The target was a thiol protease from Bacillaceae, annotated as aleurain; the sequence used may represent a single domain of it.

Target sequence: MTKKYNFKIDLRGNFTEVRDQGSRGTCTAFAVTGCHEQHRDSLEKLSEEFLFSCAKHVHGSNDNSGVSIPSAFQSIKTWGQTTNTLLPYDAYAQKPMKLSSIEPIILKDASNRKICNYDSIRPDVSEIELHLGKERAVITGVSVQPTFWMANEANDYLIDVPQADSMEGLHAVLIVGYGEKNDGKKFFIIRNSWGSSWGDDGYAYLSYEYFMKYNLGAWFLPKGA

The starting design was a 91-residue minibinder: MEELFDFVDSLKKKEKNMNKEERRKFVKENLDKILELAKKYGLEIETSPSDSDSSSSKIYYIYGKYKDENGKEKVAFIKIKGGDIVLKILS

The site on the target combined the helical residues Pro146, Trp149 and Met150 with loops bearing Val144, Met167, Gly169, Trp194 and Trp198. It also included polar groups, among them Asp20, Ser23, Asn152, Glu153 and Ser197. The binder faced it mainly with its strands. All structures and effects described here came from computation, and none was measured in an experiment.

The first variant changed Tyr61 to Leu in the binder's second strand. The tyrosine had rested against the target's Trp149 and Met150 and hydrogen-bonded to Asn152. The variant ranked lower, and the start remained the working design. No reliable binding arrangement emerged, perhaps because leucine offers neither a flat ring nor a hydroxyl.

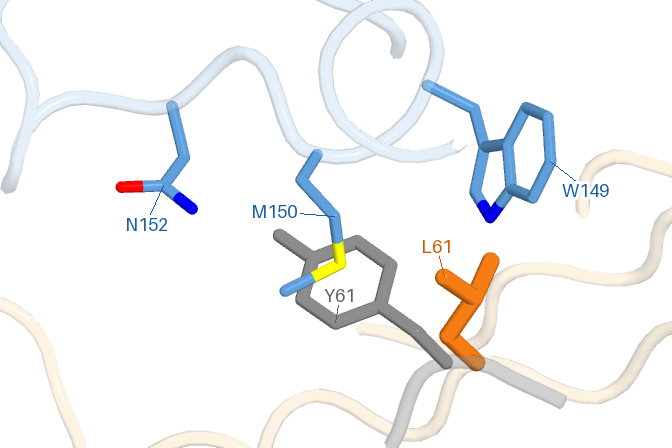
Tyr61 to Leu near Trp149, Met150 and Asn152, with the old side chain in gray, the new one in orange and target residues in blue. Dashes in these pictures mark polar contacts in a single prediction; the text counts only contacts that most of the models share.

Phe77 to Gly removed a third-strand ring that lay against the target's Trp149 and Trp194. The calculation favored this replacement, and it entered the working design. Glycine only grazed Trp149, and the binder's Leu90 lost contact with Trp194. Lost contacts do not explain a gain, but the ring may have crowded the interface.

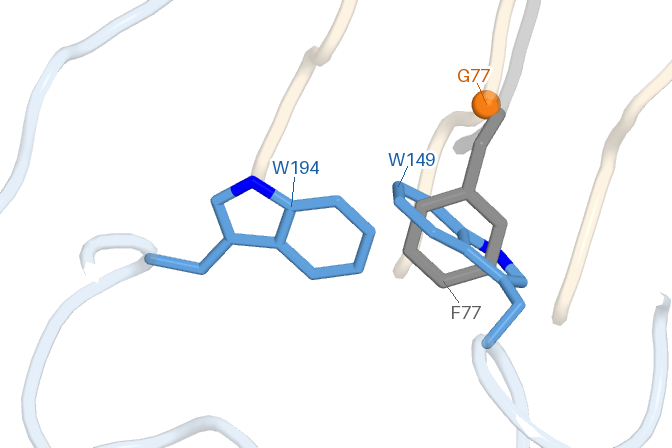
Phe77 to Gly beside the target's Trp149 and Trp194.

Ile59 to Glu altered a second-strand residue that only brushed the target's Asn152. It was predicted to be neutral and was not kept. Glutamate made the same marginal contact, suggesting that this position was peripheral enough to tolerate a charge.

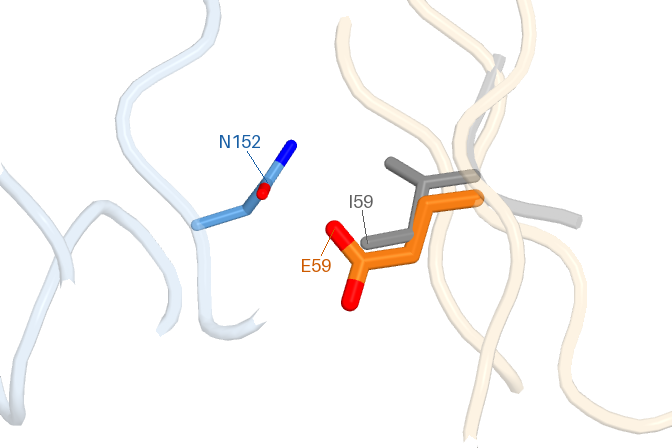
Ile59 to Glu near the target's Asn152.

In the fourth strand, Leu87 to Glu replaced a side chain that leaned on the target's Ser23. This variant was a poorer predicted binder and was set aside. Glutamate still reached Ser23, so the contacts did not explain the decline; partly burying an unpaired charge was one possible cost.

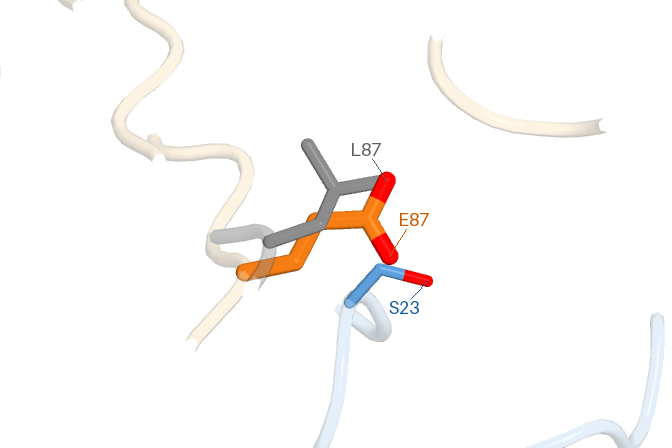
Leu87 to Glu next to the target's Ser23.

Tyr63 to Val shortened a second-strand residue that lay against the target's Pro146 and Met167. The variant ranked far lower and was dropped. Valine touched Trp149 and Met167 but no longer Pro146. Aromatic rings stack well on proline, and a short, branched side chain probably could not cover the same surface.

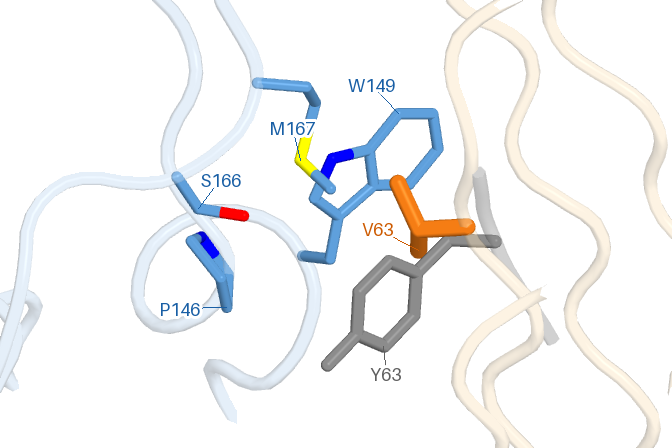
Tyr63 to Val among the target's Pro146, Trp149, Ser166 and Met167.

The next variant combined Asp51 to Leu, in a loop, with Val86 to Ile, in the fourth strand. The aspartate had sat near the target's like-charged Glu153, and the valine had made only glancing contact with Ser197. The pair was predicted to be beneficial, and both were carried forward. Leu51 settled against Glu153 and Ala154, and Ile86 against Ser197 and Trp198. Elsewhere, the binder's Asp84 gained a hydrogen bond to Ser197 and Lys88 reached Gln21, while Lys16 drew away from Tyr92. Relief of charge repulsion and added nonpolar contact were both plausible causes, but neither replacement was tested alone.

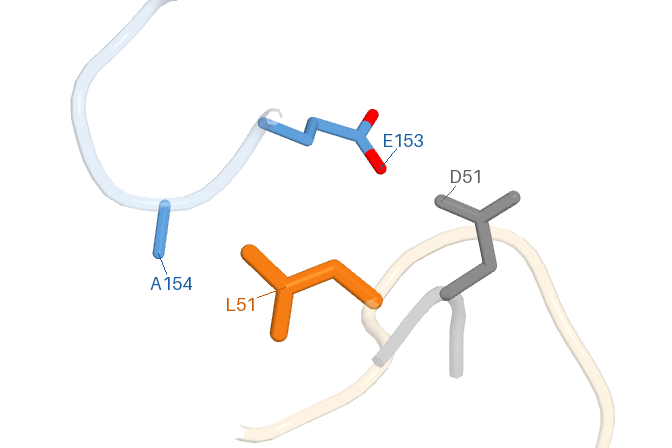
Asp51 to Leu beside the target's Glu153 and Ala154.

Leu90 to Ser changed a fourth-strand residue nestled against the target's Val144 and Gly169. The variant was predicted to bind far worse and was discarded. It could not be placed reliably on the target. A small polar side chain probably left this nonpolar spot unfilled.

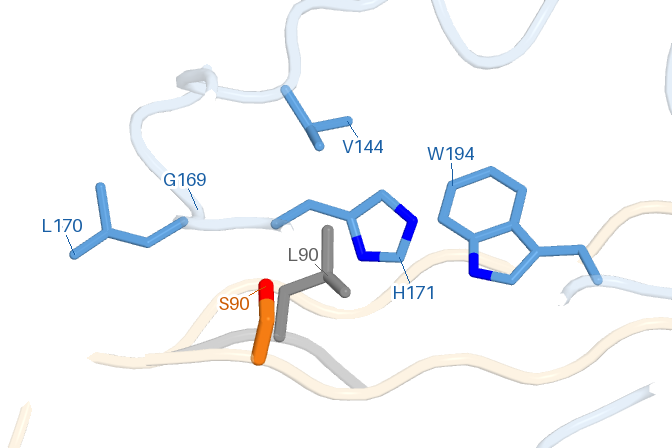
Leu90 to Ser among the target's Val144, Gly169, Leu170, His171 and Trp194.

Lys16 to Arg, in the first helix, was then paired with Leu90 to Thr. The lysine had lightly touched the target's Tyr92, and the leucine still sat against Val144 and Gly169. The calculation strongly disfavored the pair, and neither was kept. Again the position of the binder was uncertain. The serine result made the loss of leucine the likelier cause, although a contribution from arginine could not be excluded.

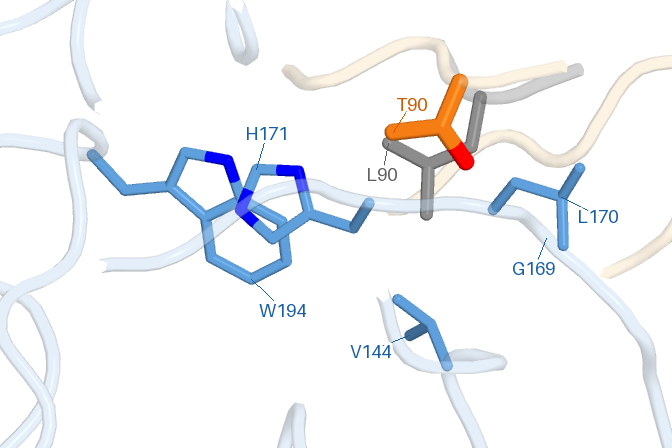
Leu90 to Thr among the target's Val144, Gly169, Leu170, His171 and Trp194.

Ile86 to Phe enlarged the fourth-strand residue in contact with the target's Ser197 and Trp198. This variant ranked higher and became the working design. The ring met Trp149 and Trp198, and the binder's Tyr63 and Leu90 also gained contact with Trp149. Asp84 lost its hold on Ser197, and Lys88 left Gln21. Aromatic packing among the tryptophans apparently outweighed those losses.

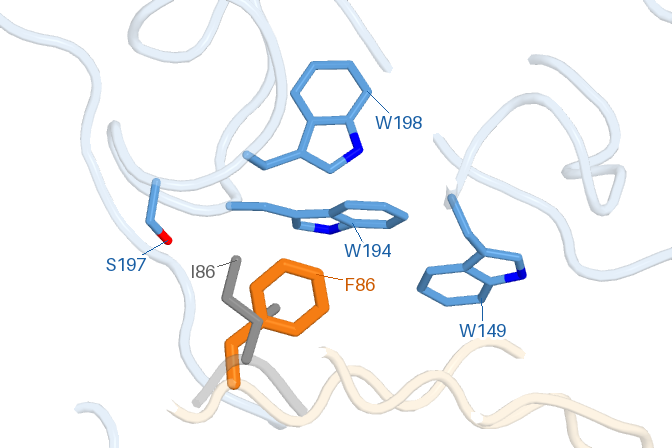
Ile86 to Phe among the target's Trp149, Trp194, Ser197 and Trp198.

Tyr61 to Leu was tried on this newer design, where the tyrosine still contacted the target's Trp149 and Met150 and hydrogen-bonded to Asn152. It was predicted to be strongly deleterious, and tyrosine stayed. Leucine touched Pro146, Trp149 and Met150 but could not form the hydrogen bond. Neighboring binder contacts rearranged too: Ser48 traded its own hydrogen bond to Asn152 for contact with Met150, Glu46 left Met150, and Tyr63 shifted from Trp149 toward Glu168. Together, the two leucine variants suggested that nonpolar contact alone could not substitute for tyrosine's ring and hydroxyl.

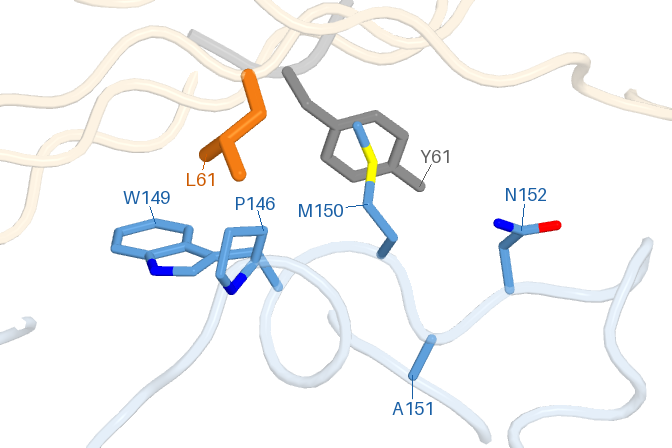
Tyr61 to Leu near the target's Pro146, Trp149, Met150, Ala151 and Asn152.

Ala76 to Val added bulk to a third-strand residue that scarcely reached the target's Trp149. The variant ranked about level with the working design and was not adopted. Valine came no more into play than alanine, so its extra carbons probably added little to the interface.

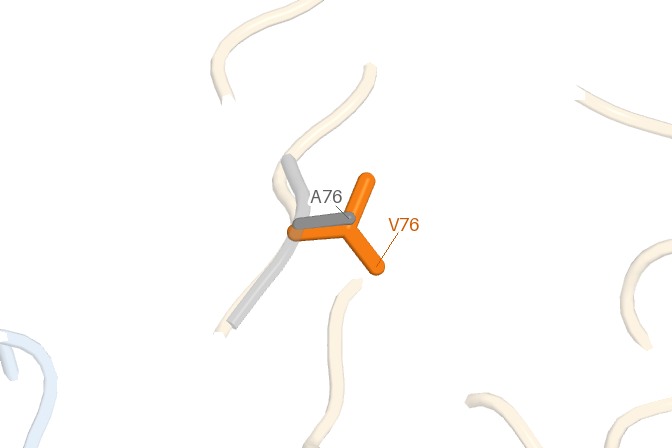
Ala76 to Val, with no target residue close enough to be drawn.

Asp9 to Glu lengthened a first-helix residue that had no consistent contact with the target. Predicted binding was essentially unchanged, and aspartate was retained. Glutamate hydrogen-bonded to the target's Ser23, but such a bond may gain little if it merely replaces one to water.

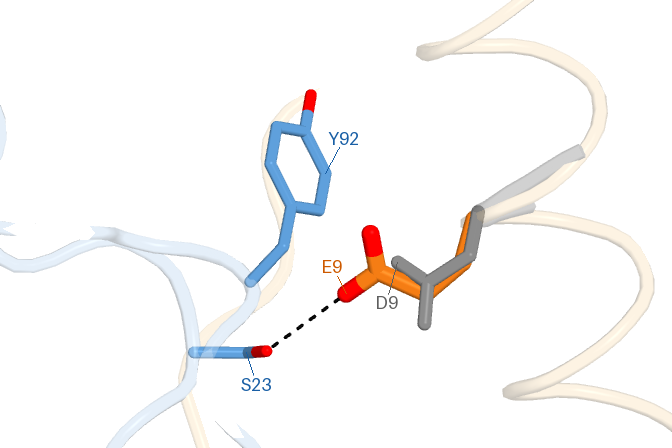
Asp9 to Glu near the target's Ser23 and Tyr92.

Gly77 to Phe restored the original third-strand ring where glycine had only grazed the target's Trp149. The result was a far poorer predicted binder, so glycine remained. The ring contacted Val144, Trp149 and Met167, while the binder's Leu87 lost Ser23 and Leu90 lost Trp149. Both directions of this exchange therefore favored glycine, plausibly because bulk here kept neighboring residues from seating well.

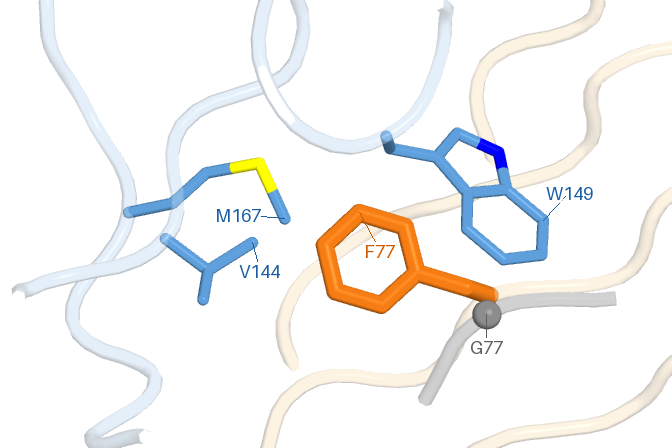
Gly77 to Phe among the target's Val144, Trp149 and Met167.

Lys79 to Gln replaced a third-strand residue that hydrogen-bonded to the backbone of the target's Ser197. The variant was predicted to bind better and became the working design. Glutamine preserved that bond. The binder's Lys12 gained a salt bridge with Asp20 and Asp84 returned to Ser197, while Lys88 lost packing against Gly22. A neutral amide may have supplied the same hydrogen bond at a lower cost of shedding water.

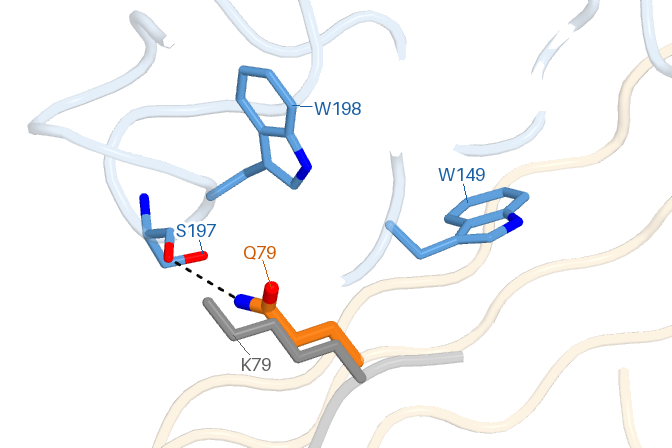
Lys79 to Gln near the target's Trp149, Ser197 and Trp198.

Phe86 to Tyr added a hydroxyl to the fourth-strand ring, which by then lay against the target's Trp194 and Trp198. The calculation disfavored it, and phenylalanine was kept. Tyrosine touched the same tryptophans, but the salt bridge from the binder's Lys12 to Asp20 disappeared. The hydroxyl may have been poorly accommodated in these nonpolar surroundings.

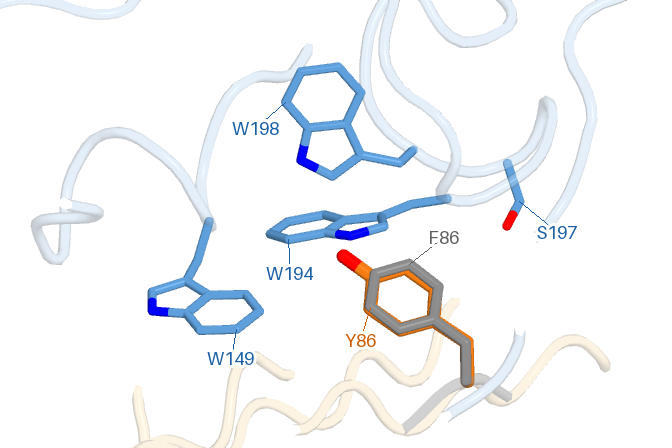
Phe86 to Tyr among the target's Trp149, Trp194, Ser197 and Trp198.

Asp9 to Glu was revisited with the first-helix aspartate now faintly touching the target's Ser23 and Tyr92. It was again predicted to be neutral and was left out. Glutamate hydrogen-bonded to Ser23, while the binder's Lys12 lost its salt bridge with Asp20. Either these changes offset each other or neither mattered much.

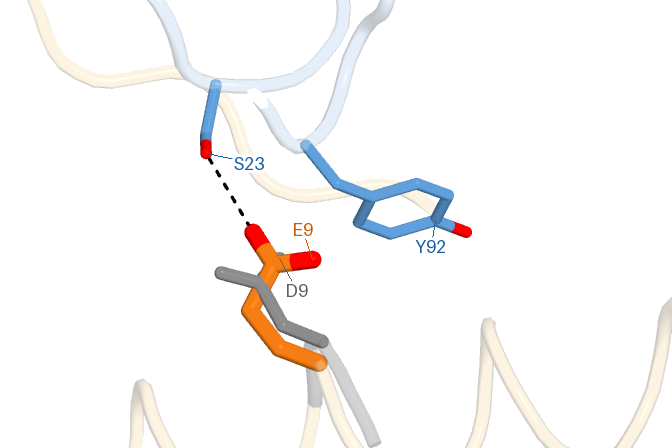
Asp9 to Glu beside the target's Ser23 and Tyr92.

The best design overall carried Asp51 to Leu, Phe77 to Gly, Lys79 to Gln and Val86 to Phe, the last by way of isoleucine. It ranked far higher than the start, and its interface was predicted with confidence.

Final sequence: MEELFDFVDSLKKKEKNMNKEERRKFVKENLDKILELAKKYGLEIETSPSLSDSSSSKIYYIYGKYKDENGKEKVAGIQIKGGDIFLKILS

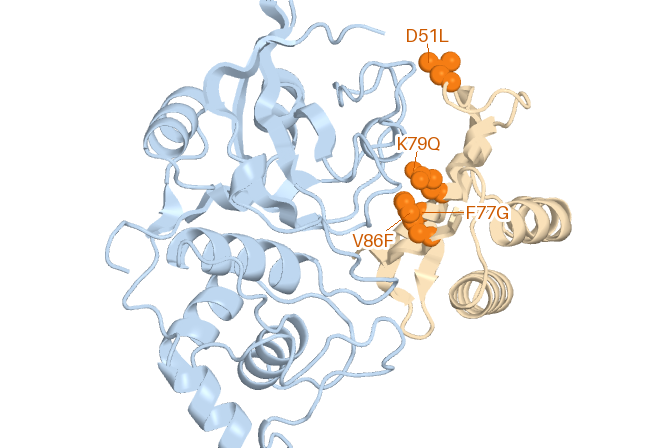
The final complex, with the target in pale blue, the binder in pale orange and side chains that differ from the start as orange spheres.

For this target, the predictions favored a binder that surrounded Trp149 with well-fitted aromatic and nonpolar side chains. Tyr61 covered Trp149 and Met150 while bonding to Asn152, Tyr63 spanned Pro146 to Met167, Leu90 sat against Val144 and Gly169, and Phe86 met Trp194 and Trp198. Glycine was preferred at binder position 77, and a neutral hydrogen-bond donor at 79 for the backbone of Ser197. Leucine at 51 avoided a like charge near Glu153, although its benefit was seen only in a pair. Lys88 formed a salt bridge with Asp20 in both the starting and final designs but was never varied.

The calculations argued against smaller aliphatic residues at binder positions 61 and 63, small polar residues at 90, a bulky ring at 77, a ring hydroxyl at 86 and a negative charge at 87. The replacements tried at the marginal positions 9, 59 and 76 made little predicted difference.